# A nanobody against a MarR family protein: interface review

An isoleucine one place from the end of the target chain meets the starting nanobody's CDR1, CDR3 and framework at once, in a site that mixes nonpolar side chains with aspartates. The target is a MarR family protein from Actinomycetota. All structures and binding effects described here are computed, and none is measured.

Target sequence: MNDTKRRRSDRYDRSTMSSATETDTDTDAGDGRPSWTFLTNHAHVLVAIGQDPEMRQRDIADAVGITPGAVTRILAELEASGCVTHERVGRRNRYHINPEVHFRHPLESEVTIGQLIELTDGIID

Starting nanobody: QLQLVESGGGLVQAGGSMRLSCAASRNIVGKLQGWHRQAPGKQRELVAKIFGTSTHYADSVKGRFTISRDNTKNTVYLQMNSLKVEDTAVYYCAALDLLGLRLYWGQGTQVTVSS

Folding the sequences together gives this model.
């Protein structure tokens, strides 16, 4: 049952390995990150580029708590679905969110990604 | 938990300058950070916020205040120039962790501008 090293070796393995002791105390995982979140990482990436359209992918990865490769894959999926476009500006991408695109799950289909961005603005403002 | 500690407040003459600092107990890269203030008898208001390379300022302070940060020190600054008596308030540092949308506050630092 040691197939996790073969397929991938990063965040997923750490989560699995840490669960035996931390499961009972996991309202705060010690570094301030929760064991789970209501929003997916696609939503976290959208919120990050909504706040800084020129954010570097490595900084997005740090903010969301995932690998840079996962950020690249998520951005490609967001672009393929019409949520995001980008243009190259010097050494950085500038992202453009299409705020009229709806959430994909049927239970959430009345909500737009623009509304998600507005929610995060309202928290700190 | 993320702890935020403000410093740099005090008494200053109108027309003067002051810099506030907000030291974070953990890495601030990827967090949306801001300064709010609350004058006596008024509601707390956003003064400035910063995320990545993007900044935003309240109209009342635009051109006079500058928010910046030093990631190597996990510190955010508010440079306040051309201070006015109406800038007198308790200034609060805030950070929004976009993972889980959790908002953290500092304890505040008093800024008093005398005429």
């Amino acid at each position: 049952m040691n197939d996790t090293k073969r397929r991938r070796s990063d965040r997923y393995d750490r989560s699995t390995m840490s669960s035996a002791t931390e499961t009972d105390t996991d309202t705060d995982a010690g570094d301030g990150r929760p064991s789970w979140t209501f929003l997916t990482n696609h939503a976290h990436v959208l919120v990050a580029i909504g706040q800084d359209p020129e954010m570097r992918q490595r900084d997005i990865a740090d903010a969301v708590g995932i690998t840079p490769g996962a950020v690249t894959r998520i951005l490609a999926e967001l672009e393929a679905s019409g949520c995001v476009t980008h243009e190259r500006v010097g050494r950085r991408n500038r992202y453009h969110i299409n705020p009229e695109v709806h959430f994909r799950h049927p239970l959430e289909s009345e909500v737009t990604i623009g509304q998600l961005i507005e929610l995060t603005d309202g928290i700190i403002d | 938990q993320l702890q935020l500690v403000e410093s740099g407040g005090g008494l200053v003459q109108a027309g003067g300058s002051m810099r506030l600092s907000c030291a974070a107990s953990r890495n601030i890269v990827g967090k949306l950070q801001g300064w709010h203030r609350q004058a006596p008898g008024k509601q707390r208001e956003l003064v400035a916020k910063i995320f990545g390379t993007s900044t935003h300022y309240a109209d009342s302070v635009k051109g006079r205040f500058t928010i910046s940060r030093d990631n190597t020190k996990n510190t955010v600054y508010l440079q306040m120039n051309s201070l006015k008596v109406e800038d007198t308030a308790v200034y609060y540092c805030a950070a929004l962790d976009l993972l889980g949308l959790r908002l953290y506050w500092g304890q505040g630092t008093q800024v008093t501008v005398s005429s």

Residues are numbered sequentially along each chain, not by an antibody scheme.

## The CDR1 and CDR2 loops

Round 1 makes L32F in CDR1, where the leucine rests against target Q51 and that penultimate isoleucine, I124. The variant is predicted to bind far worse than the start and is dropped. No reliable pose emerges, but a rigid ring may be too bulky for this spot.

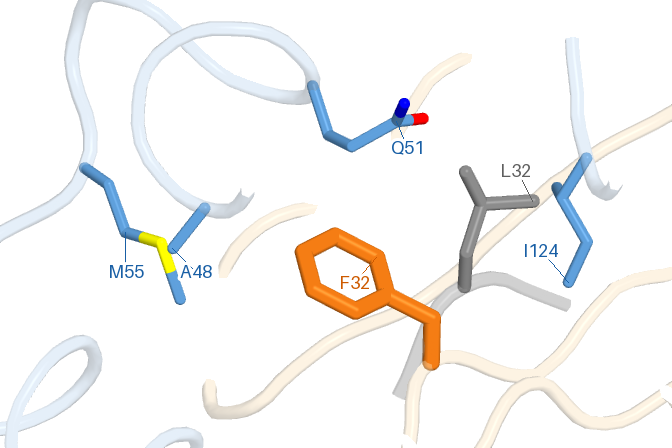
L32F beside target A48, Q51, M55 and I124, with the old side chain in gray, the new one in orange and target residues in blue. The close-ups each come from a single predicted structure, whose polar contacts are dashed; the description keeps to bonds found in a majority of the models.

Round 2 tries L32K+G52R, replacing the same leucine and a CDR2 glycine that only grazes target D52. The pair underperforms the start in silico by a wide margin, and its placement is uncertain. Burying a lysine's charge against target I124 could be costly, though the long arginine may also be responsible.

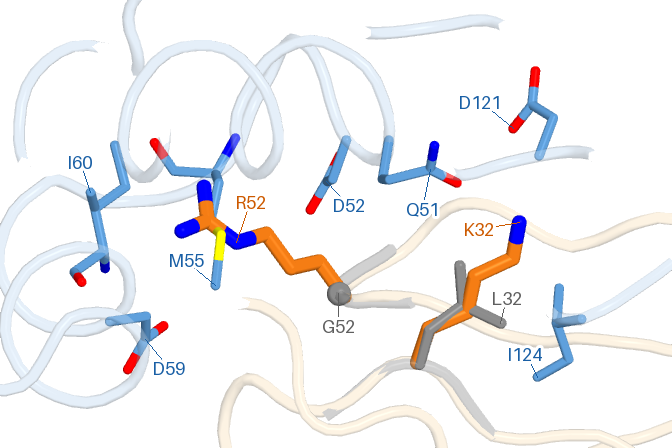
L32K+G52R overlaid on the earlier pose, near target Q51, D52, M55 and I124.

Round 3 introduces V29W at a CDR1 valine that touches target D59. Predicted affinity decreases, so the start remains the best design so far. The complex cannot be modelled with confidence, but tryptophan is plausibly too large for this acidic stretch.

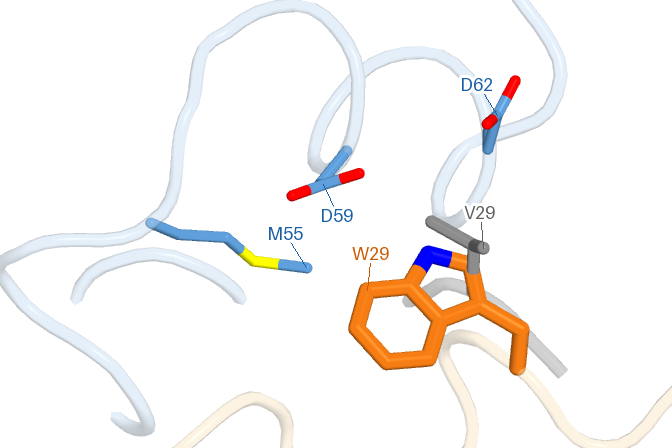
V29W with target M55, D59 and D62.

Round 4 makes G52N, giving a side chain to the glycine that brushes target D52. This mutation is predicted to strengthen binding and is carried forward. The binder's N52 hydrogen-bonds to target D52 and lies against both D52 and M55. A short, neutral amide seems well suited to reaching the carboxylate while filling space that glycine leaves open.

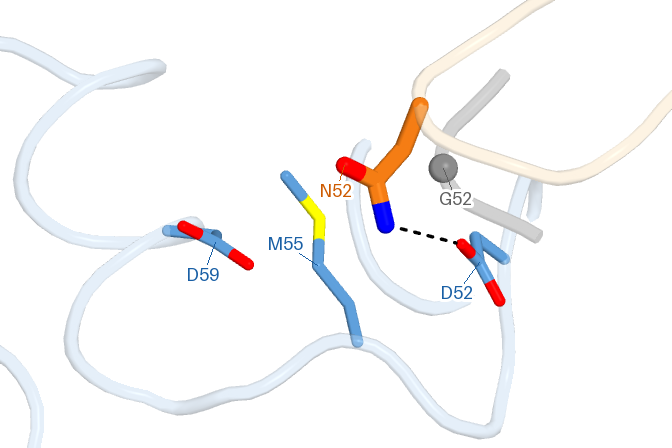
G52N with target D52, M55 and D59.

## The target's C-terminal residues and V47

Round 5 places L96W in CDR3, at a leucine contacting target T120, I123 and I124. Predicted affinity falls sharply relative to the best design so far, and the leucine stays. There is no dependable pose to inspect, although an indole probably cannot fit where leucine nestles against the target's isoleucines.

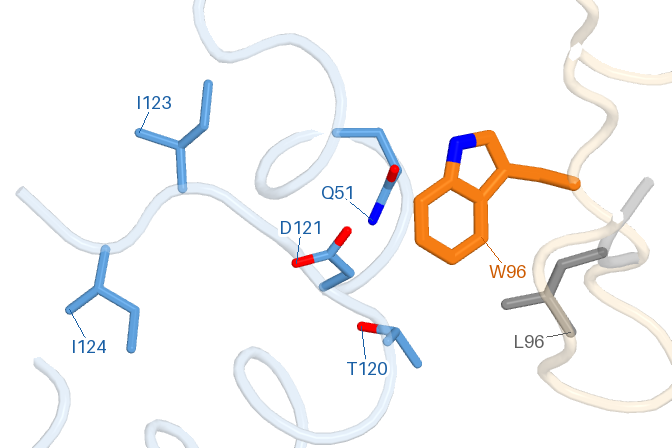
L96W with target Q51, T120, D121, I123 and I124.

Round 6 combines L32V+Q33V in CDR1. At this stage L32 leans on target I124, which Q33 scarcely reaches. The variant outperforms the best design so far in silico, and both mutations are kept. V32 contacts target Q51 as well as I124, V33 remains marginal, and the binder's L101 gains contact with target T120. A smaller residue at position 32 may let the surfaces settle together, or V33 may steady the local backbone, but the round does not separate these effects.

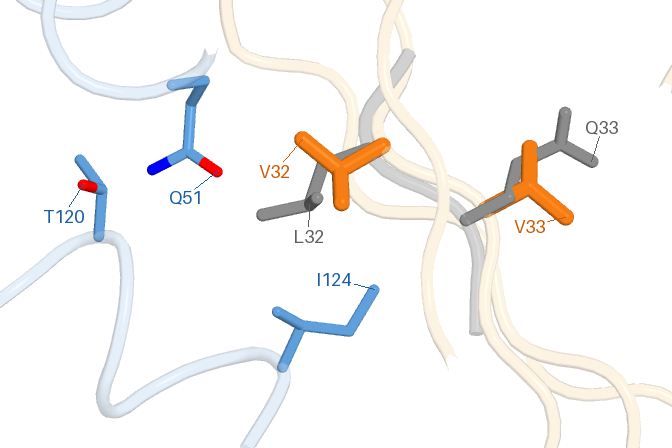
L32V+Q33V with target Q51, T120 and I124.

Round 7 tests L98Y, changing a CDR3 leucine that sits on target V47. The variant is predicted to bind much worse and is set aside. Its binding geometry is unresolved, but this nonpolar patch may have neither room for the ring nor a partner for the hydroxyl.

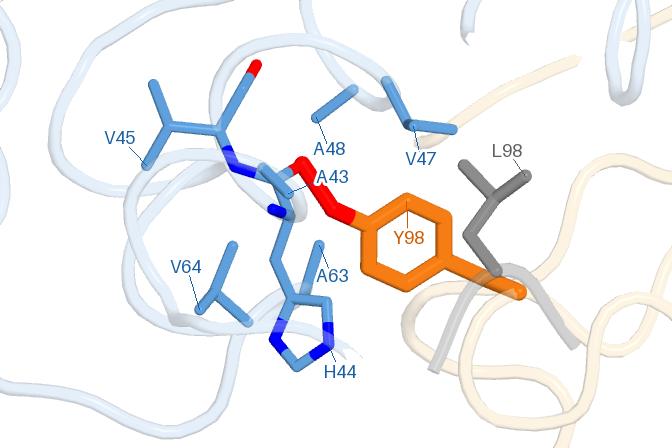
L98Y among target residues including H44, V47, A48, A63 and V64.

Round 8 makes K49R+L96I. K49 in CDR2 forms salt bridges with target D121 and D125, while L96 lies against target I123 and I124. Together the mutations are predicted to weaken binding greatly, and neither is kept. No trustworthy pose explains why. Both preserve chemical class, which points to shape: either arginine's broader head or isoleucine's branch near the backbone could fit poorly.

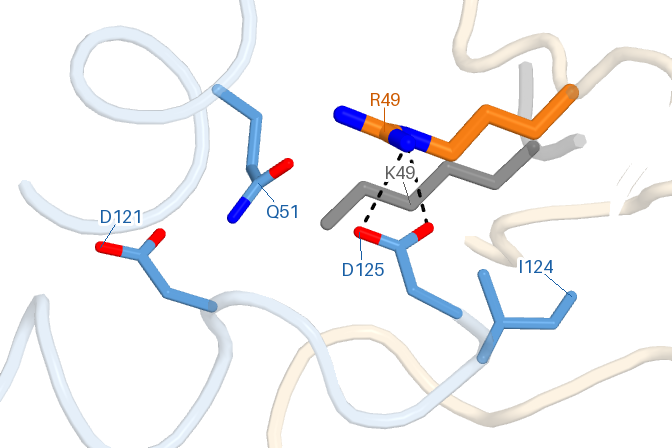
K49R with target Q51, D121, I124 and D125.

## The target face from H44 to M55

Round 9 pairs F51R+L99D. The binder's F51, in CDR2, covers target A48, Q51, D52 and M55, and L99 in CDR3 touches target H44 and V64. This variant badly underperforms the best design so far in silico and cannot be placed reliably. Each mutation puts a charge where a hydrophobic side chain was packed, so either could pay a penalty for shedding water.

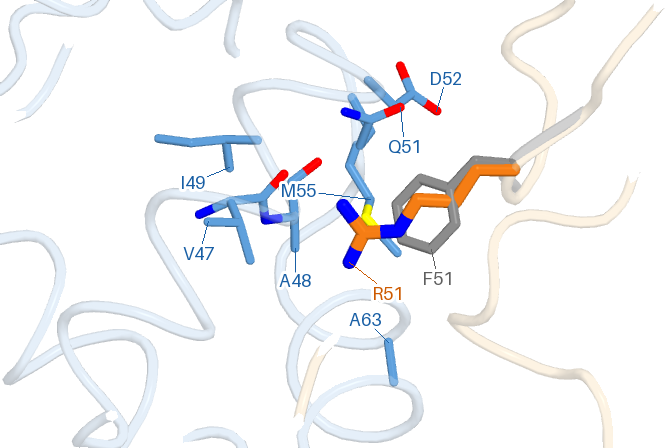
F51R superimposed on the earlier pose, near target A48, Q51, D52 and M55.

Round 10 brings L98F+L99W to CDR3, where L98 meets target V47 and L99 meets target H44 and V64. Predicted affinity decreases steeply, and both leucines stay.

In the model, F98 makes a backbone hydrogen bond to target H44 and contacts V47, A48, Q51 and A63. W99 spreads over target R33, P34, T37 and H44, with a hydrogen bond to the P34 backbone. Elsewhere, however, the binder's V29 loses target D62, V32 loses target Q51, and K49 loses its salt bridge to target D121. The rings appear to gain local contact by shifting the rest of the nanobody out of position.

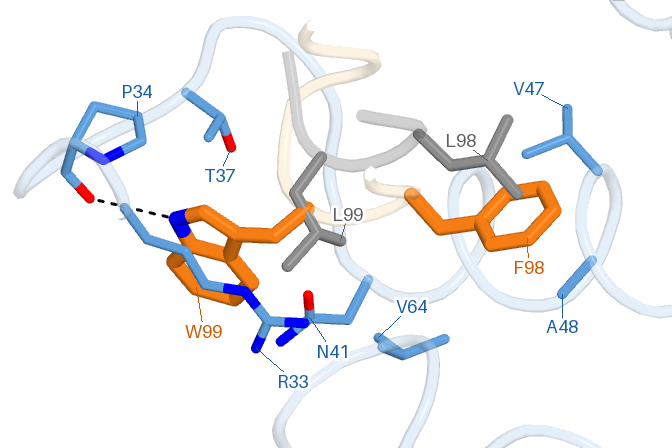
L98F+L99W with target R33, P34, T37, N41, V47, A48 and V64.

Round 11 moves the CDR2 aromatic along by one place with F51T+N52F. Beforehand, F51 spans target A48, Q51, D52 and M55, while N52 hydrogen-bonds to target D52 and touches M55. The variant is predicted to bind far worse and is dropped. Its pose is uncertain, but the relocated ring presumably cannot make up for the loss of both the original packing and the amide's hydrogen bond.

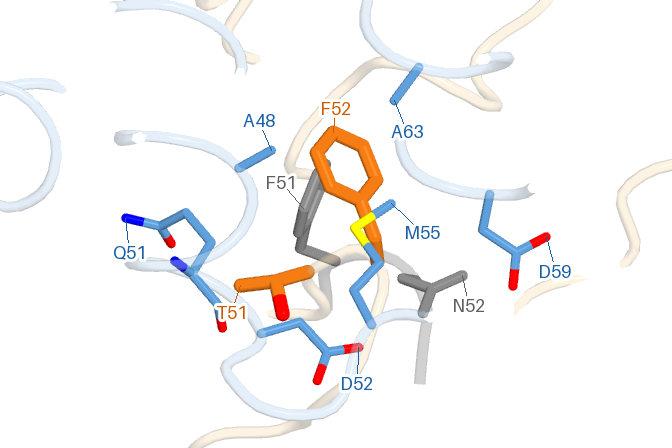
F51T+N52F laid over the earlier pose, with target A48, Q51, D52, M55, D59 and A63.

Round 12 applies N52G+L98V, removing the asparagine bonded to target D52 and shortening the leucine on target V47. The pair is predicted to weaken binding severely and yields no convincing complex. Undoing round 4 probably explains part of the loss, and its size hints that valine also falls short of the target surface.

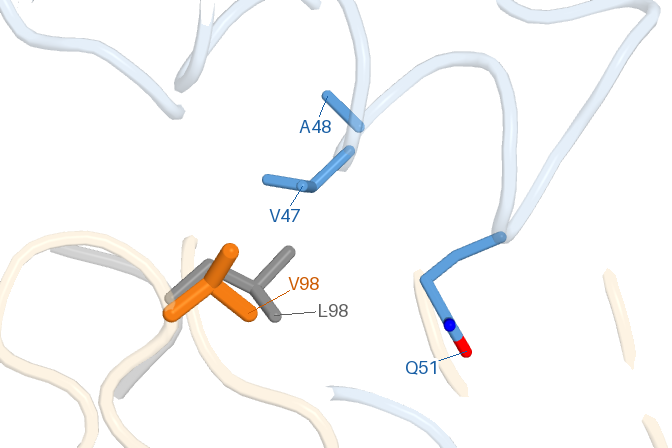
L98V overlaid on the earlier pose, with target V47, A48 and Q51.

## Around target I124, D62 and R33

Round 13 makes G34D, at a CDR1 glycine in faint contact with target I124. The mutation underperforms heavily in silico, so the glycine stays. The contacts do not explain this, as no reliable pose results. An aspartate might crowd target I124, repel target D125 or disturb the nanobody's own fold.

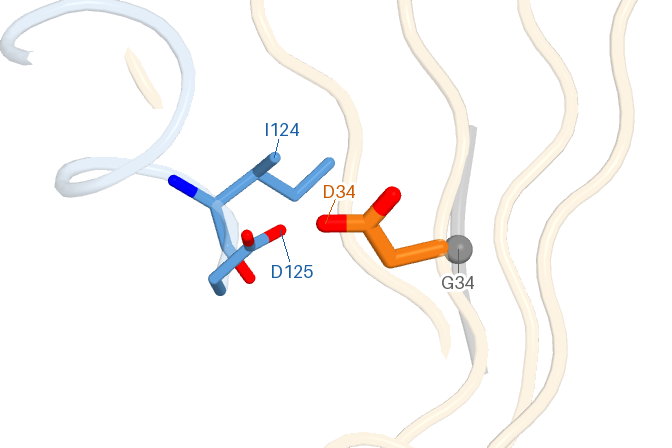
G34D superimposed on the earlier pose, beside target I124 and D125.

Round 14 tries V29T+L99I. In the best design so far, V29 touches target D62, and L99 touches target H44 and V64. Predicted affinity increases, and both mutations go forward. T29 contacts target D62 and A63, while I99 keeps the leucine's partners and adds target R33. The binder's D97 also comes against R33, and L98 reaches target Q51. Threonine may suit the acidic surroundings at about valine's size, and isoleucine may reseat CDR3, but neither can be credited alone.

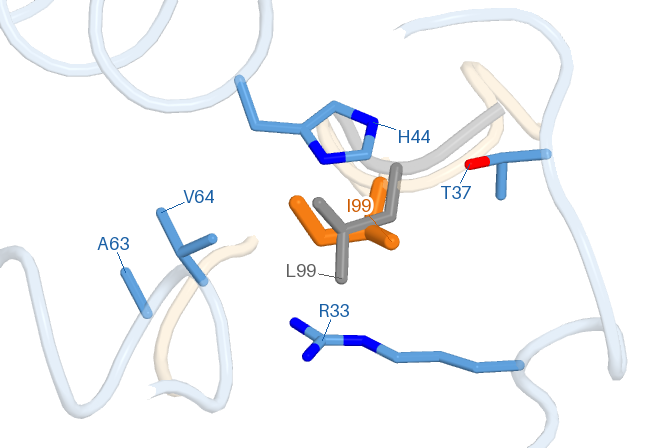
L99I with target R33, T37, H44, A63 and V64.

Round 15 combines R26T+L101K. R26 in CDR1 hydrogen-bonds to the backbone of target G30 and lies along D31, while L101 in CDR3 contacts target L39 and I123. The variant is predicted to bind much worse than the best design so far, with no clear pose. Threonine may be too short to replace arginine, and lysine would bring a charge into a nonpolar patch. Either could account for the loss.

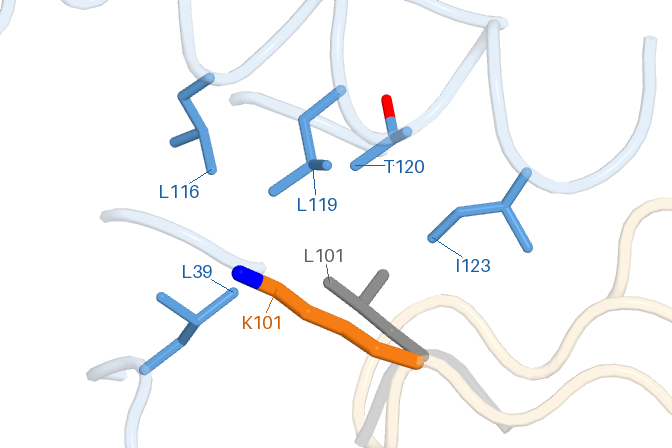
L101K laid over the earlier pose, with target L39, L116, L119, T120 and I123.

## Packing against target Q51 and I124

Round 16 exchanges two side chains through F51L+L96F. F51 rests on target A48, Q51, D52 and M55, and L96 on target I123 and I124. Predicted affinity drops markedly, and the exchange is not kept. The geometry is unresolved, but since the overall composition is unchanged, the placement of each shape seems to matter. A ring at position 96 may crowd the target, as suspected in round 5, and leucine at position 51 may cover too little.

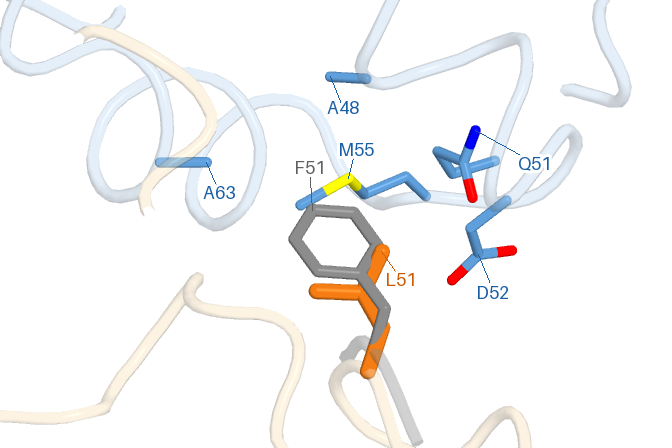
F51L with target A48, Q51, D52, M55 and A63.

Round 17 makes V32Y+I99L, where V32 contacts target Q51 and I124, and I99 contacts target R33, H44 and V64. The variant greatly underperforms the best design so far in silico and has no dependable pose. Tyrosine is the likelier cause, since earlier leading designs carry L99 and a ring at position 32 fares poorly on its own in round 1.

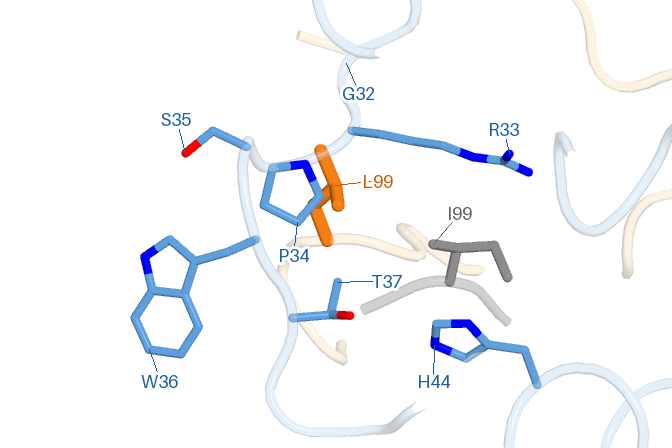
I99L overlaid on the earlier pose, near target R33, P34, T37 and H44.

## The whole interface

The best design overall comes from round 14. It carries V29T+L32V+Q33V+G52N+L99I and is predicted to bind far better than the start, with a confidently modelled interface.

Final sequence: QLQLVESGGGLVQAGGSMRLSCAASRNITGKVVGWHRQAPGKQRELVAKIFNTSTHYADSVKGRFTISRDNTKNTVYLQMNSLKVEDTAVYYCAALDLIGLRLYWGQGTQVTVSS

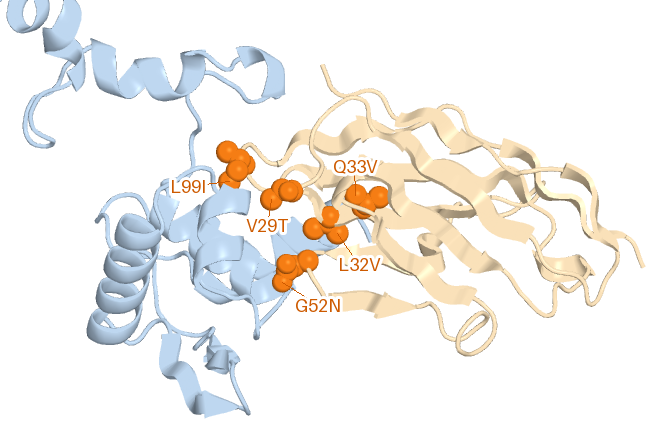
The final complex, with the target in pale blue, the binder in pale orange and side chains that differ from the start as orange spheres.

The predictions favor compact aliphatic side chains over the target's nonpolar patches. The binder's V32, L96, L101 and L103 gather around target I123 and I124, while L98 covers target V47 and I99 meets target H44 and V64. Phenylalanine is the preferred residue at binder position 51, across target A48, Q51, D52 and M55, although its replacements are tested only alongside other mutations.

Around this core, the models favor small polar residues facing aspartates: the binder's N52, T53 and S54 at target D52, and T29 at target D62. Among the retained mutations, only G52N is tested alone. Salt bridges join binder K49 to target D125 and binder D97 to target R33, though the binder's K31 sits close to that like-charged arginine. The binder's R26 and framework H36 hydrogen-bond to the target backbone at G30 and I124, respectively.

The clearest things to avoid are aromatic rings at binder positions 29, 32, 96 and 98, and aspartate in place of G34. Paired mutations also argue against putting charges at the hydrophobic positions. Overall, the predictions favor modest changes that add contact while keeping the rest of the interface seated.